Researcher: The target is a Copia-like retrotransposable element, possibly just one domain of it, and the binder is an 81-residue miniprotein. These are the sequences we start from.
Target: MPHSKTEVILTGIDNWDDWQKFVASLIDIDIWEAIKPTNRTQVLLRKPRRPQVSDFNANAQTEVNLSASQVNAFRLARDNWKDSSKEYEQQKTNLVKAKSVIICHVDERLGRYLDQDHDLPAGLTVYL
Starting binder: SALERLLRERVERGEVVRVPVRPADADPDDLDGVRYAVVEFDSASGRALLVYYWYLDDLNIIAIGVVDSVREAADVIESLR

The predicted pose of the binder on its target:
């Protein structure tokens, strides 16, 4: 019979510290640190832009319109974009996992605030 | 700040404060909007529970955080808007 951690369901401030320890054990540490409210600088990757032939010659439609040196620069940029895209997709996978962990371990009251497609429960809305 | 004063008045009375996400017609590169809700305040400890989320490209990022004061809550909201 496998050993399992005692799950903690977040109900509020009173069990926050226990909950934080529990979910921190399940979430990639770099992701957990990046989504903390006290992190003033986001280090999360943005979707890398696919290089276009026109970046290397404004009038070019395809590689055949590029000089040999422009083709080499374009292909290097495309190879770099492939590597960056792989890192971005891995980060995206890790973020989806973290979201699932969080959503599955909050009580119903808090879960209503986490649903991006639903209105929050009745209360005062403040515009800044 | 005006936000800190507003949060103090409303959260300490048990009210939830929500800051809406930026309008949908905003520049897609500016869609890093964050939705905030201060959902709980504990007057004994001075701590506040935030539920917030933002977009990173097309992915919704959801986070829950506890901050040590209403002032810190206001600072977080201002820094992530």
């Amino acid at each position: 019979m496998p050993h399992s951690k005692t799950e903690v369901i977040l109900t509020g401030i009173d069990n926050w510290d226990d909950w934080q320890k529990f979910v921190a054990s399940l979430i990639d540490i770099d992701i957990w640190e990046a989504i903390k409210p006290t992190n003033r600088t986001q280090v999360l990757l943005r979707k890398p832009r696919r290089p276009q032939v026109s970046d290397f010659n404004a009038n070019a439609q395809t590689e055949v319109n590029l000089s040999a040196s422009q083709v080499n620069a374009f292909r290097l940029a495309r190879d770099n974009w492939k590597d960056s895209s792989k890192e971005y997709e891995q980060q995206k996978t890790n973020l989806v996992k973290a979201k699932s962990v969080i959503i599955c371990h909050v009580d119903e009251r808090l879960g209503r605030y986490l649903d991006q497609d639903h209105d929050l429960p009745a209360g005062l809305t403040v515009y800044l | 700040s005006a936000l800190e004063r507003l949060l103090r008045e409303r959260v300490e009375r048990g009210e939830v404060v929500r800051v809406p996400v930026r309008p949908a017609d905003a520049d897609p590169d500016d869609l890093d909007g964050v939705r905030y809700a201060v959902v709980e305040f504990d007057s004994a400890s001075g701590r506040a529970l935030l539920v917030y989320y933002w977009y990173l490209d097309d992915l919704n990022i959801i986070a829950i955080g506890v901050v040590d004061s209403v002032r810190e809550a206001a600072d977080v909201i201002e820094s992530l808007r």
How does this design sit?

Modeller: Its four strands and two helices lie over a largely greasy surface. Binder Ile62 and Ile64 (strand 4) pack among target Trp16, Ile102 and Leu114, while Leu49 and Val51 (strand 3) cover Ile13, Leu110, Tyr113 and Leu114. Strand 1 pairs with the target's own strand near Leu124 and Val126. Charges frame this: binder Asp57 with target Arg46, Asp58 with Lys92, Glu40 with Arg109, and Arg47 with Asp17. Poses and binding outcomes alike are computed from predicted interfaces; none has been measured.

Researcher: Start with strand 4, where binder Ile61 packs against target Ile35 and Leu95. How does the I61T variant stack up against the current lead on binding?

Modeller: Roughly level, by prediction, so the lead stays as it is. Thr61 makes only light contact with target Leu95 and Lys99, and Arg47 loses its salt bridge to Asp17. In return, binder Trp54 reaches Leu44, Ile62 reaches Ile102 and Ile64 reaches Trp19. Those gains may offset the smaller, more polar side chain.

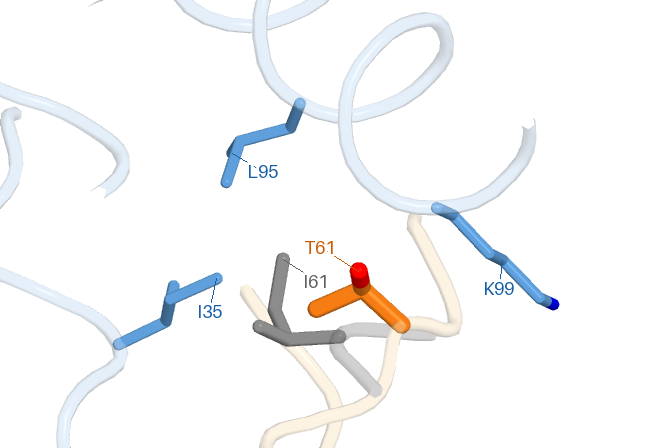
Close-up of I61T, with the old side chain gray, the new one orange, and target residues Ile35, Leu95 and Lys99 blue. Throughout, dashed lines are the polar contacts of just the one model drawn; the text follows the consensus of the predictions, so the two can differ.

Researcher: Val51, on strand 3, packs on target Tyr113 and Leu114. Is the V51E variant going to bind the target worse?

Modeller: No, about equally, according to the model, and the mutation is not kept. Glu51 still packs on Tyr113 and Leu114, perhaps through the nonpolar part of its side chain. Elsewhere, Arg10 loses Leu124 and Arg47 loses Asp17, while Trp54 gains Leu44.

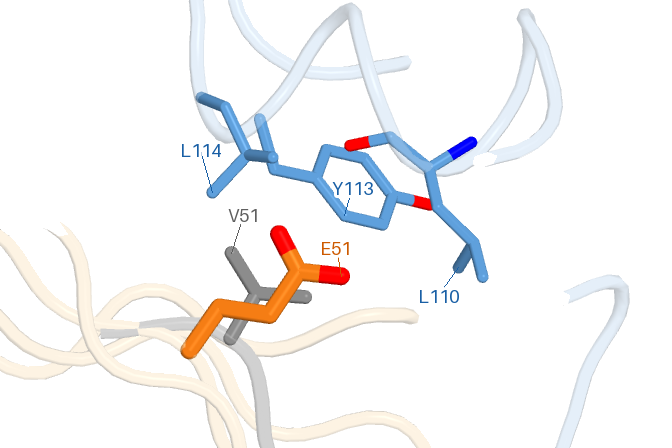
Close-up of V51E beside target residues Leu110, Tyr113 and Leu114.

Researcher: Next is a group, D42F/L49I/D57W/N60I. Asp42 packs on target Ile13, and Leu49 on Ile13 and Leu110. Asp57, in a loop, bridges to Arg46 and hydrogen-bonds to Tyr88 and the backbone of Lys47; Asn60 hydrogen-bonds to Gln116. How does this variant fare against the current lead?

Modeller: Far worse, in the prediction, so the lead is unchanged. The binder no longer has a trustworthy position on the target, leaving no new contacts to read. Replacing Asp57 removes a charge that pairs with Arg46, which may contribute, but the four mutations can't be separated here.

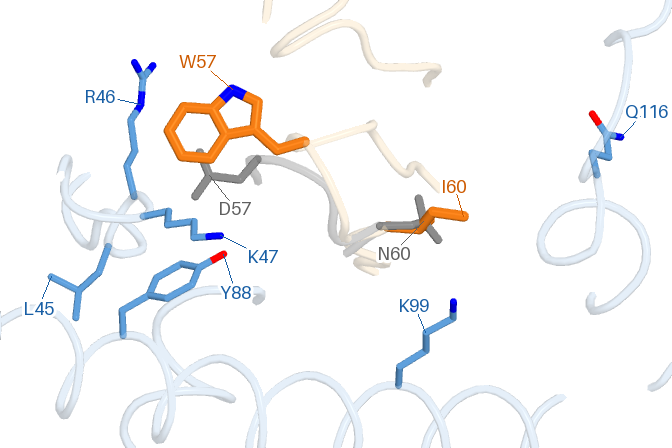
Close-up of D57W and N60I, with target residues Leu45, Arg46, Lys47, Tyr88, Lys99 and Gln116.

Researcher: Arg47, on strand 3, packs on target Ile13 and bridges to Asp17. How does the R47Y variant stack up against the current lead?

Modeller: Far behind it, as modelled, and it is dropped. The predicted docking falls apart. Tyrosine can't form the charge pair with Asp17, yet I61T and V51E also lose that bridge at no clear predicted cost. The contacts therefore don't explain the size of the drop.

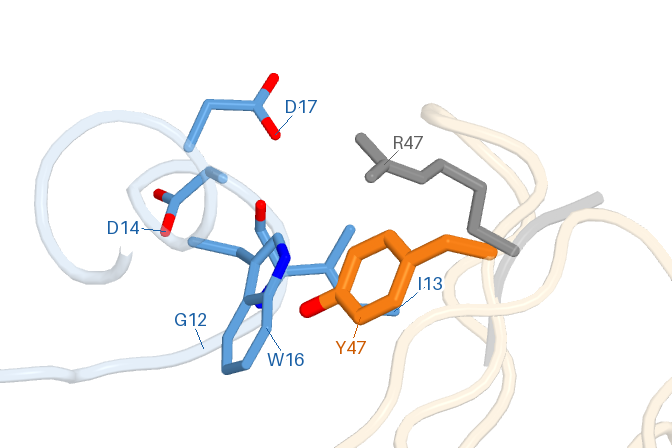
Close-up of R47Y, laid onto the earlier design's pose, near target residues Gly12, Ile13, Asp14, Trp16 and Asp17.

Researcher: Consider A37G/E40I/F41Q/R81S. Glu40, on strand 2, bridges to target Arg109, and Arg81, at the chain's end, packs on Leu128. Ala37 and Phe41 have no steady contact. Is this variant going to bind worse?

Modeller: No, the prediction puts it about level, and the lead stands. Ile40 swaps the bridge for packing on Tyr113, a nonpolar contact that may compensate. Gln41 grazes Ile13; Gly37 and Ser81 touch nothing steadily. Leu49 gains Trp16, while Leu3 and Leu6 lose Leu128 and Val126.

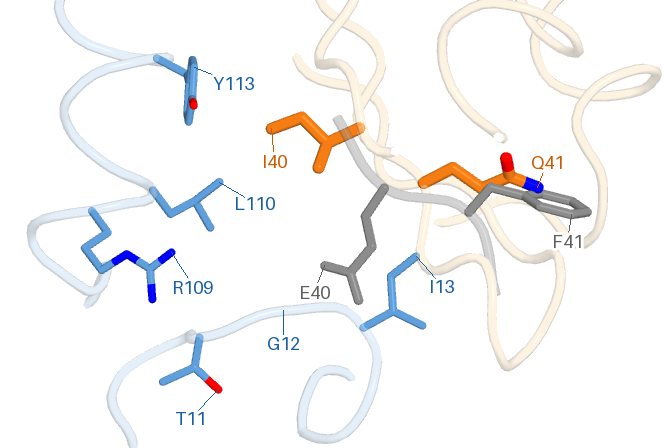
Close-up of E40I and F41Q, with target residues Thr11, Gly12, Ile13, Arg109, Leu110 and Tyr113.

Researcher: Asn60, on strand 4, hydrogen-bonds to target Gln116 and packs on it. How would you describe the N60T variant against the current lead?

Modeller: It fares better, by prediction, and becomes the current lead. Thr60 itself has no steady contact. Instead, the backbone of binder Tyr36 hydrogen-bonds to Gln116, its side chain packs on Leu120, and Ile64 adds Trp19. Asp58 loses its bridge to Lys92, however, so the contacts give no clear reason for the gain.

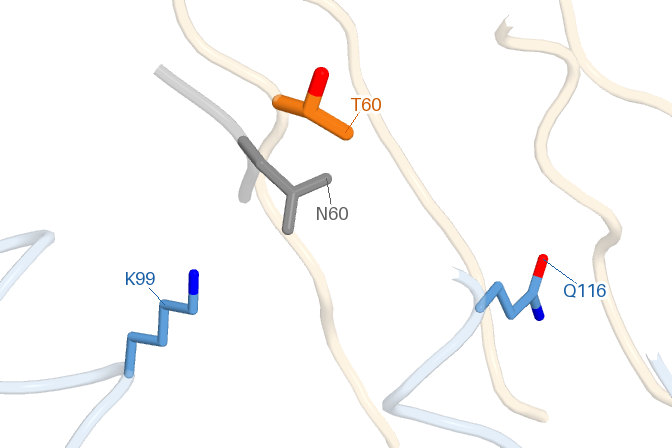
Close-up of N60T, with target residues Lys99 and Gln116.

Researcher: Val66, near the end of strand 4, packs on target Ile13 and Trp16. How does the V66W variant stack up?

Modeller: Far behind the current lead, the model predicts, and it is set aside. No reliable placement survives. Tryptophan is much larger than valine, so it may simply not fit against Ile13 and Trp16.

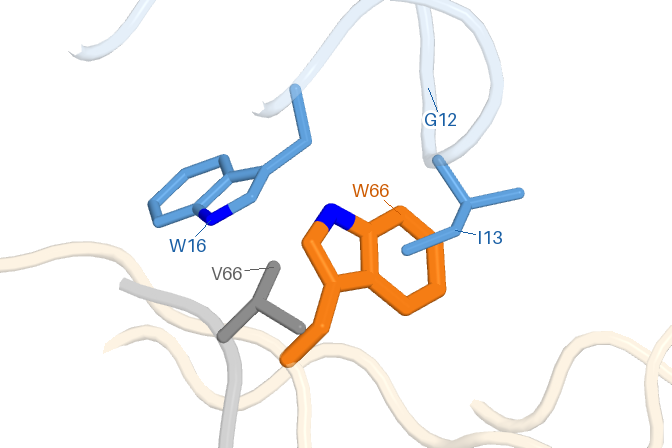
Close-up of V66W, with target residues Gly12, Ile13 and Trp16.

Researcher: Glu15, in the loop before strand 1, only brushes target Leu124. Is the E15I variant going to bind the target worse?

Modeller: No, about equally, as computed; the lead doesn't change. Ile15 has no steady contact, and the old residue had little to lose. Around it, Ala37 and Val39 gain Tyr113, while Val17 loses Val126 and Arg18 loses a backbone pairing with Leu124.

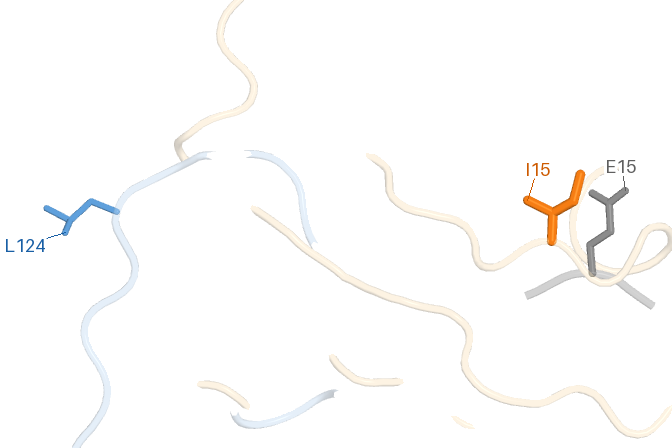
Close-up of E15I, with target residue Leu124.

Researcher: Now R18E/P20R/Y53K/A63G. On strand 1, Arg18 packs on target Leu120, hydrogen-bonds to Thr125 and the backbone of Pro121, and pairs backbone to backbone with Leu124 and Val126. Pro20 packs on Thr125 and Tyr127. Tyr53 hydrogen-bonds to Gln116 and the backbone of Tyr113, and Ala63 grazes Ile35. How does this variant fare?

Modeller: Better than the current lead, in the prediction, so all four mutations carry forward. Glu18 keeps Leu120, Thr125 and both backbone pairings. Arg20 keeps Pro20's packing and adds backbone hydrogen bonds with Val126 and Leu128, plausibly because proline's backbone is less able to hydrogen-bond. Lys53 packs on Leu114 and hydrogen-bonds to the backbone of Asp115; Gly63 grazes Leu114. The credit belongs to the group.

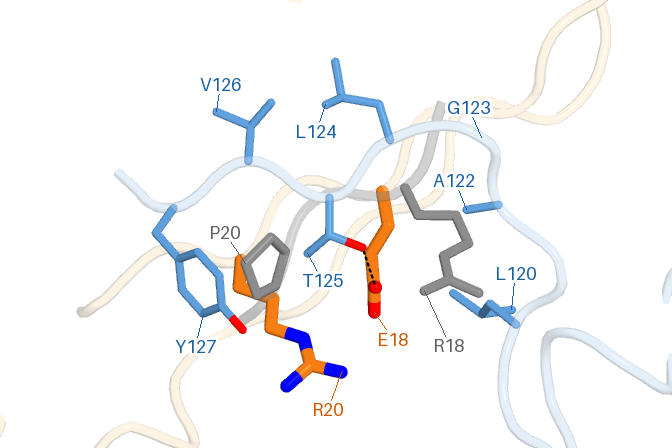
Close-up of R18E and P20R, with target residues Leu120, Ala122, Gly123, Leu124, Thr125, Val126 and Tyr127.

Researcher: Val21, also on strand 1, packs on target Leu128. How does the V21F variant stack up against the current lead?

Modeller: Behind it, by prediction, and it is not kept. Phe21 still packs on Leu128, but Val16 loses both Ala122 and its backbone hydrogen bond with Gly123. The bulkier ring may disturb the strand pairing nearby.

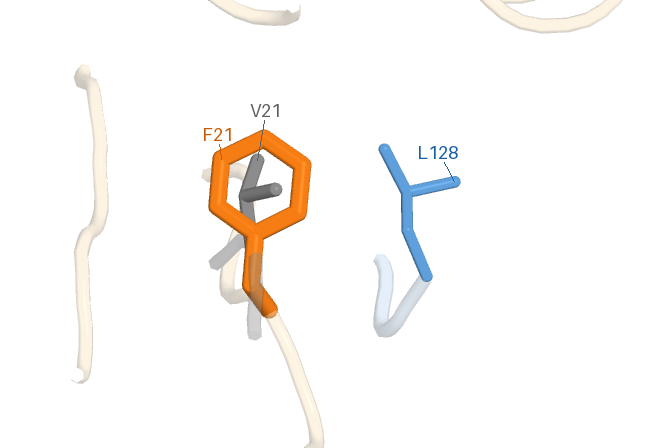
Close-up of V21F, with target residue Leu128.

Researcher: Ile64, on strand 4, packs among target Leu10, Trp16, Trp19 and Ile102. Is the I64E variant going to bind worse?

Modeller: Yes, far worse, the model expects, and the lead remains. The complex loses any dependable pose. The likely reason is a charged side chain placed among greasy and aromatic ones, with no opposite charge among those neighbours.

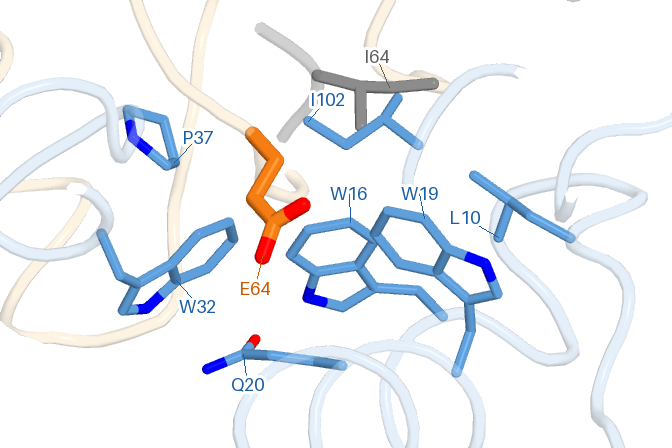
Close-up of I64E, laid onto the earlier design's pose, near target residues Leu10, Trp16, Trp19, Gln20, Trp32, Pro37 and Ile102.

Researcher: Back to Glu40, which now packs on target Gly12 and Ile13, hydrogen-bonds to the backbone of Ile13 and bridges to Arg109. How does the E40L variant fare?

Modeller: About equally with the current lead, as predicted, so Glu40 stays. Leu40 packs on Leu110 instead, and binder Tyr52 gains a hydrogen bond to target Arg40. As with E40I, nonpolar contact may make up for the lost charge pair.

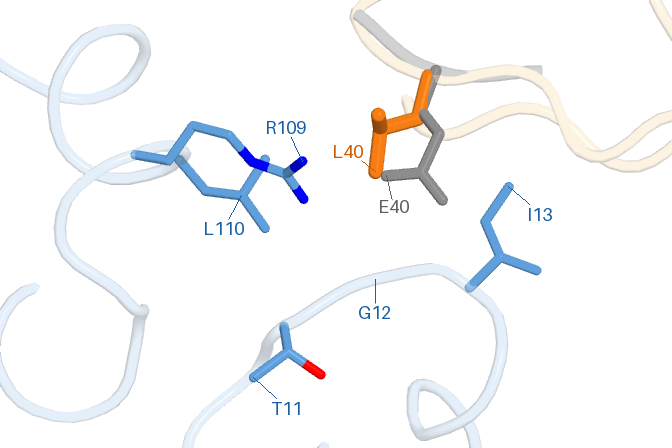
Close-up of E40L, with target residues Thr11, Gly12, Ile13, Arg109 and Leu110.

Researcher: Arg20, on strand 1, packs on target Thr125 and Tyr127 and pairs through its backbone with Val126 and Leu128. How does the R20Y variant stack up?

Modeller: Roughly level with the current lead, in the model, and it isn't adopted. Tyr20 keeps every one of those contacts, which may be why little changes. Asp32 gains a bridge to target Arg46, while Glu40 loses its hydrogen bond to the backbone of Ile13.

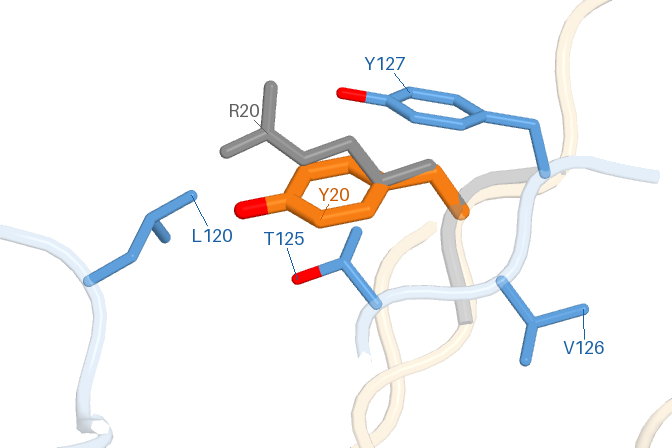
Close-up of R20Y, with target residues Leu120, Thr125, Val126 and Tyr127.

Researcher: Val51 still packs on target Tyr113 and Leu114. Is the V51L variant going to bind worse?

Modeller: No, better, by prediction, and it becomes the current lead. Leu51 keeps both contacts and adds Leu110, probably because the larger side chain covers more of this greasy patch. Arg20 also gains a backbone hydrogen bond with Leu124, though Val16 loses its own with Gly123.

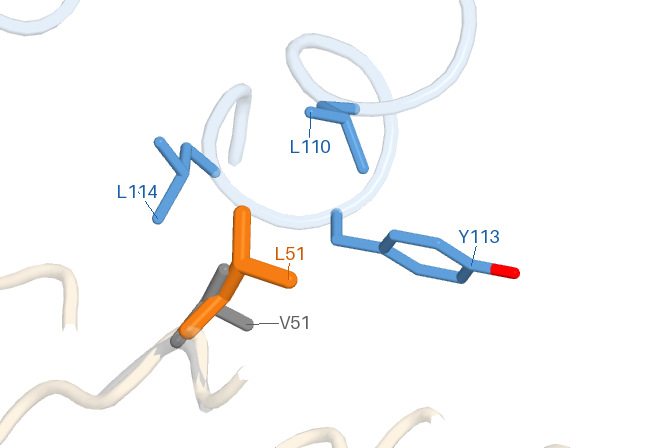
Close-up of V51L, with target residues Leu110, Tyr113 and Leu114.

Researcher: Then L6V/V16Q/D32G/V66P. Leu6, on helix 1, packs on target Leu124; Val16 grazes Tyr113; Asp32, in a loop, bridges to Arg46; Val66 packs on Ile13 and Trp16. How does this variant fare?

Modeller: Far worse than the current lead, as computed, so none of it is kept. Val6 holds Leu124, but Gln16 and Gly32 have no steady contact and Pro66 keeps only Trp16. Losing Asp32's charge may hurt, though the group hides each mutation's share.

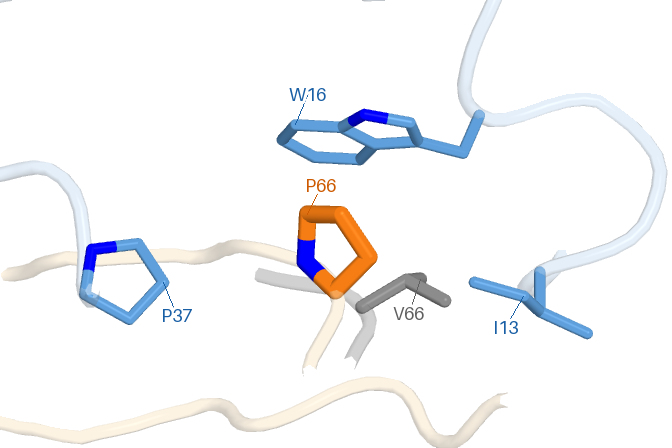
Close-up of V66P, with target residues Ile13, Trp16 and Pro37.

Researcher: Another group: D32Y/Y36L/R47Y/L59M. Asp32 bridges to target Arg46, Tyr36 grazes Leu120, Arg47 packs on Ile13, and Leu59 packs on Lys92 and Leu95. How does it stack up?

Modeller: Far behind the current lead, the prediction says, and it is discarded. Tyr47 and Met59 keep their predecessors' contacts, while Tyr32 and Leu36 have none that are steady. The lost charge at position 32 may matter, and R47Y also fails alone, but the blame can't be divided.

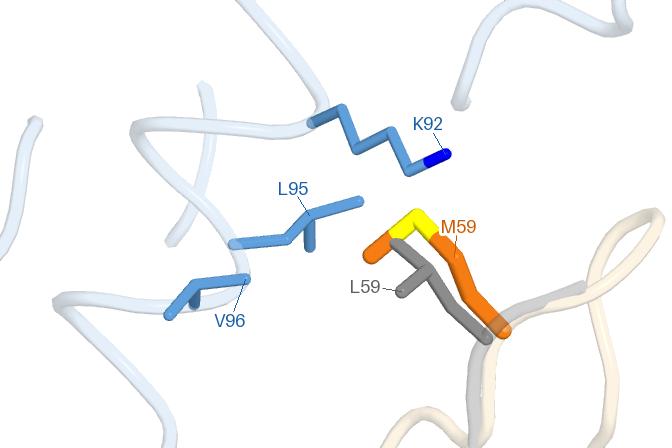
Close-up of L59M, with target residues Lys92, Leu95 and Val96.

Researcher: And L6R/R35L/R47Y/S79T? Leu6 packs on target Leu124, Arg35 grazes Leu128, Arg47 packs on Ile13, and Ser79, on helix 2, hydrogen-bonds to Arg40. Is this variant going to bind worse?

Modeller: Yes, far worse, by prediction, and the lead stands. Arg6 still packs on Leu124 and Tyr47 on Ile13, but Leu35 has no steady contact and Thr79 only grazes Arg40. Leu49 also loses Ile13. Arginine brings charge to a greasy contact at position 6, a possible cost that the grouping leaves unproven.

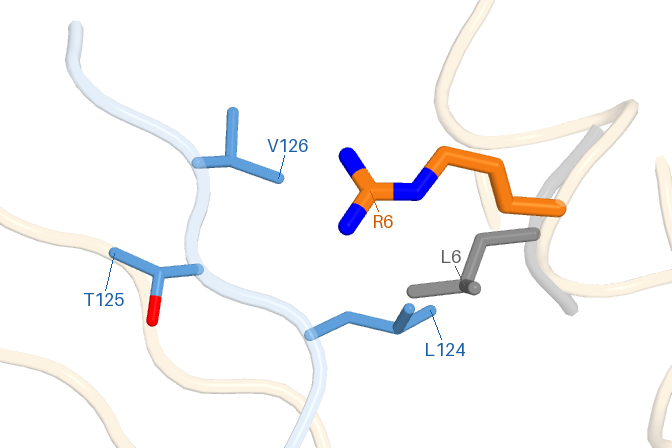
Close-up of L6R, with target residues Leu124, Thr125 and Val126.

Researcher: Which design finishes on top?

Modeller: The one carrying N60T, R18E/P20R/Y53K/A63G and V51L, predicted to bind far better than the start.
Final binder: SALERLLRERVERGEVVEVRVRPADADPDDLDGVRYAVVEFDSASGRALLLYKWYLDDLTIIGIGVVDSVREAADVIESLR

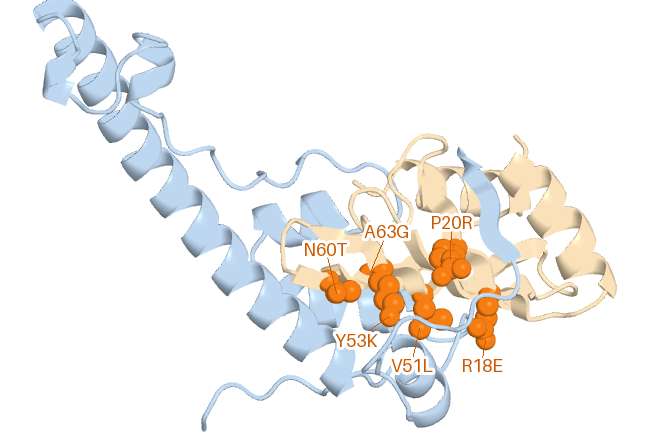
The whole final complex, target pale blue and binder pale orange, with side chains that differ from the start as orange spheres.

Researcher: So what does this target want from a binder?

Modeller: The predictions favor a greasy core on strands 3 and 4. Position 64 needs a nonpolar side chain among target Leu10, Trp16, Trp19 and Ile102; glutamate there is predicted to be ruinous. Position 66 suits compact valine against Ile13 and Trp16, and tryptophan looks far too large. Position 51 favors leucine over valine, while glutamate is merely tolerated.

On strand 1, the predictions favor residues that keep the backbone pairing with target Leu124 to Leu128. Arginine and tyrosine look interchangeable at position 20, and valine beats phenylalanine at 21. Arginine at 47 looks worth keeping: tyrosine fails alone and in both later groups, for reasons the contacts leave open.

Around the rim, acids at 32 and 57 suit target Arg46, though they are tested only within groups. Positions 15, 40 and 61 look forgiving, and threonine is favored at 60. Above all, avoid charge at position 64 and excess bulk at 66.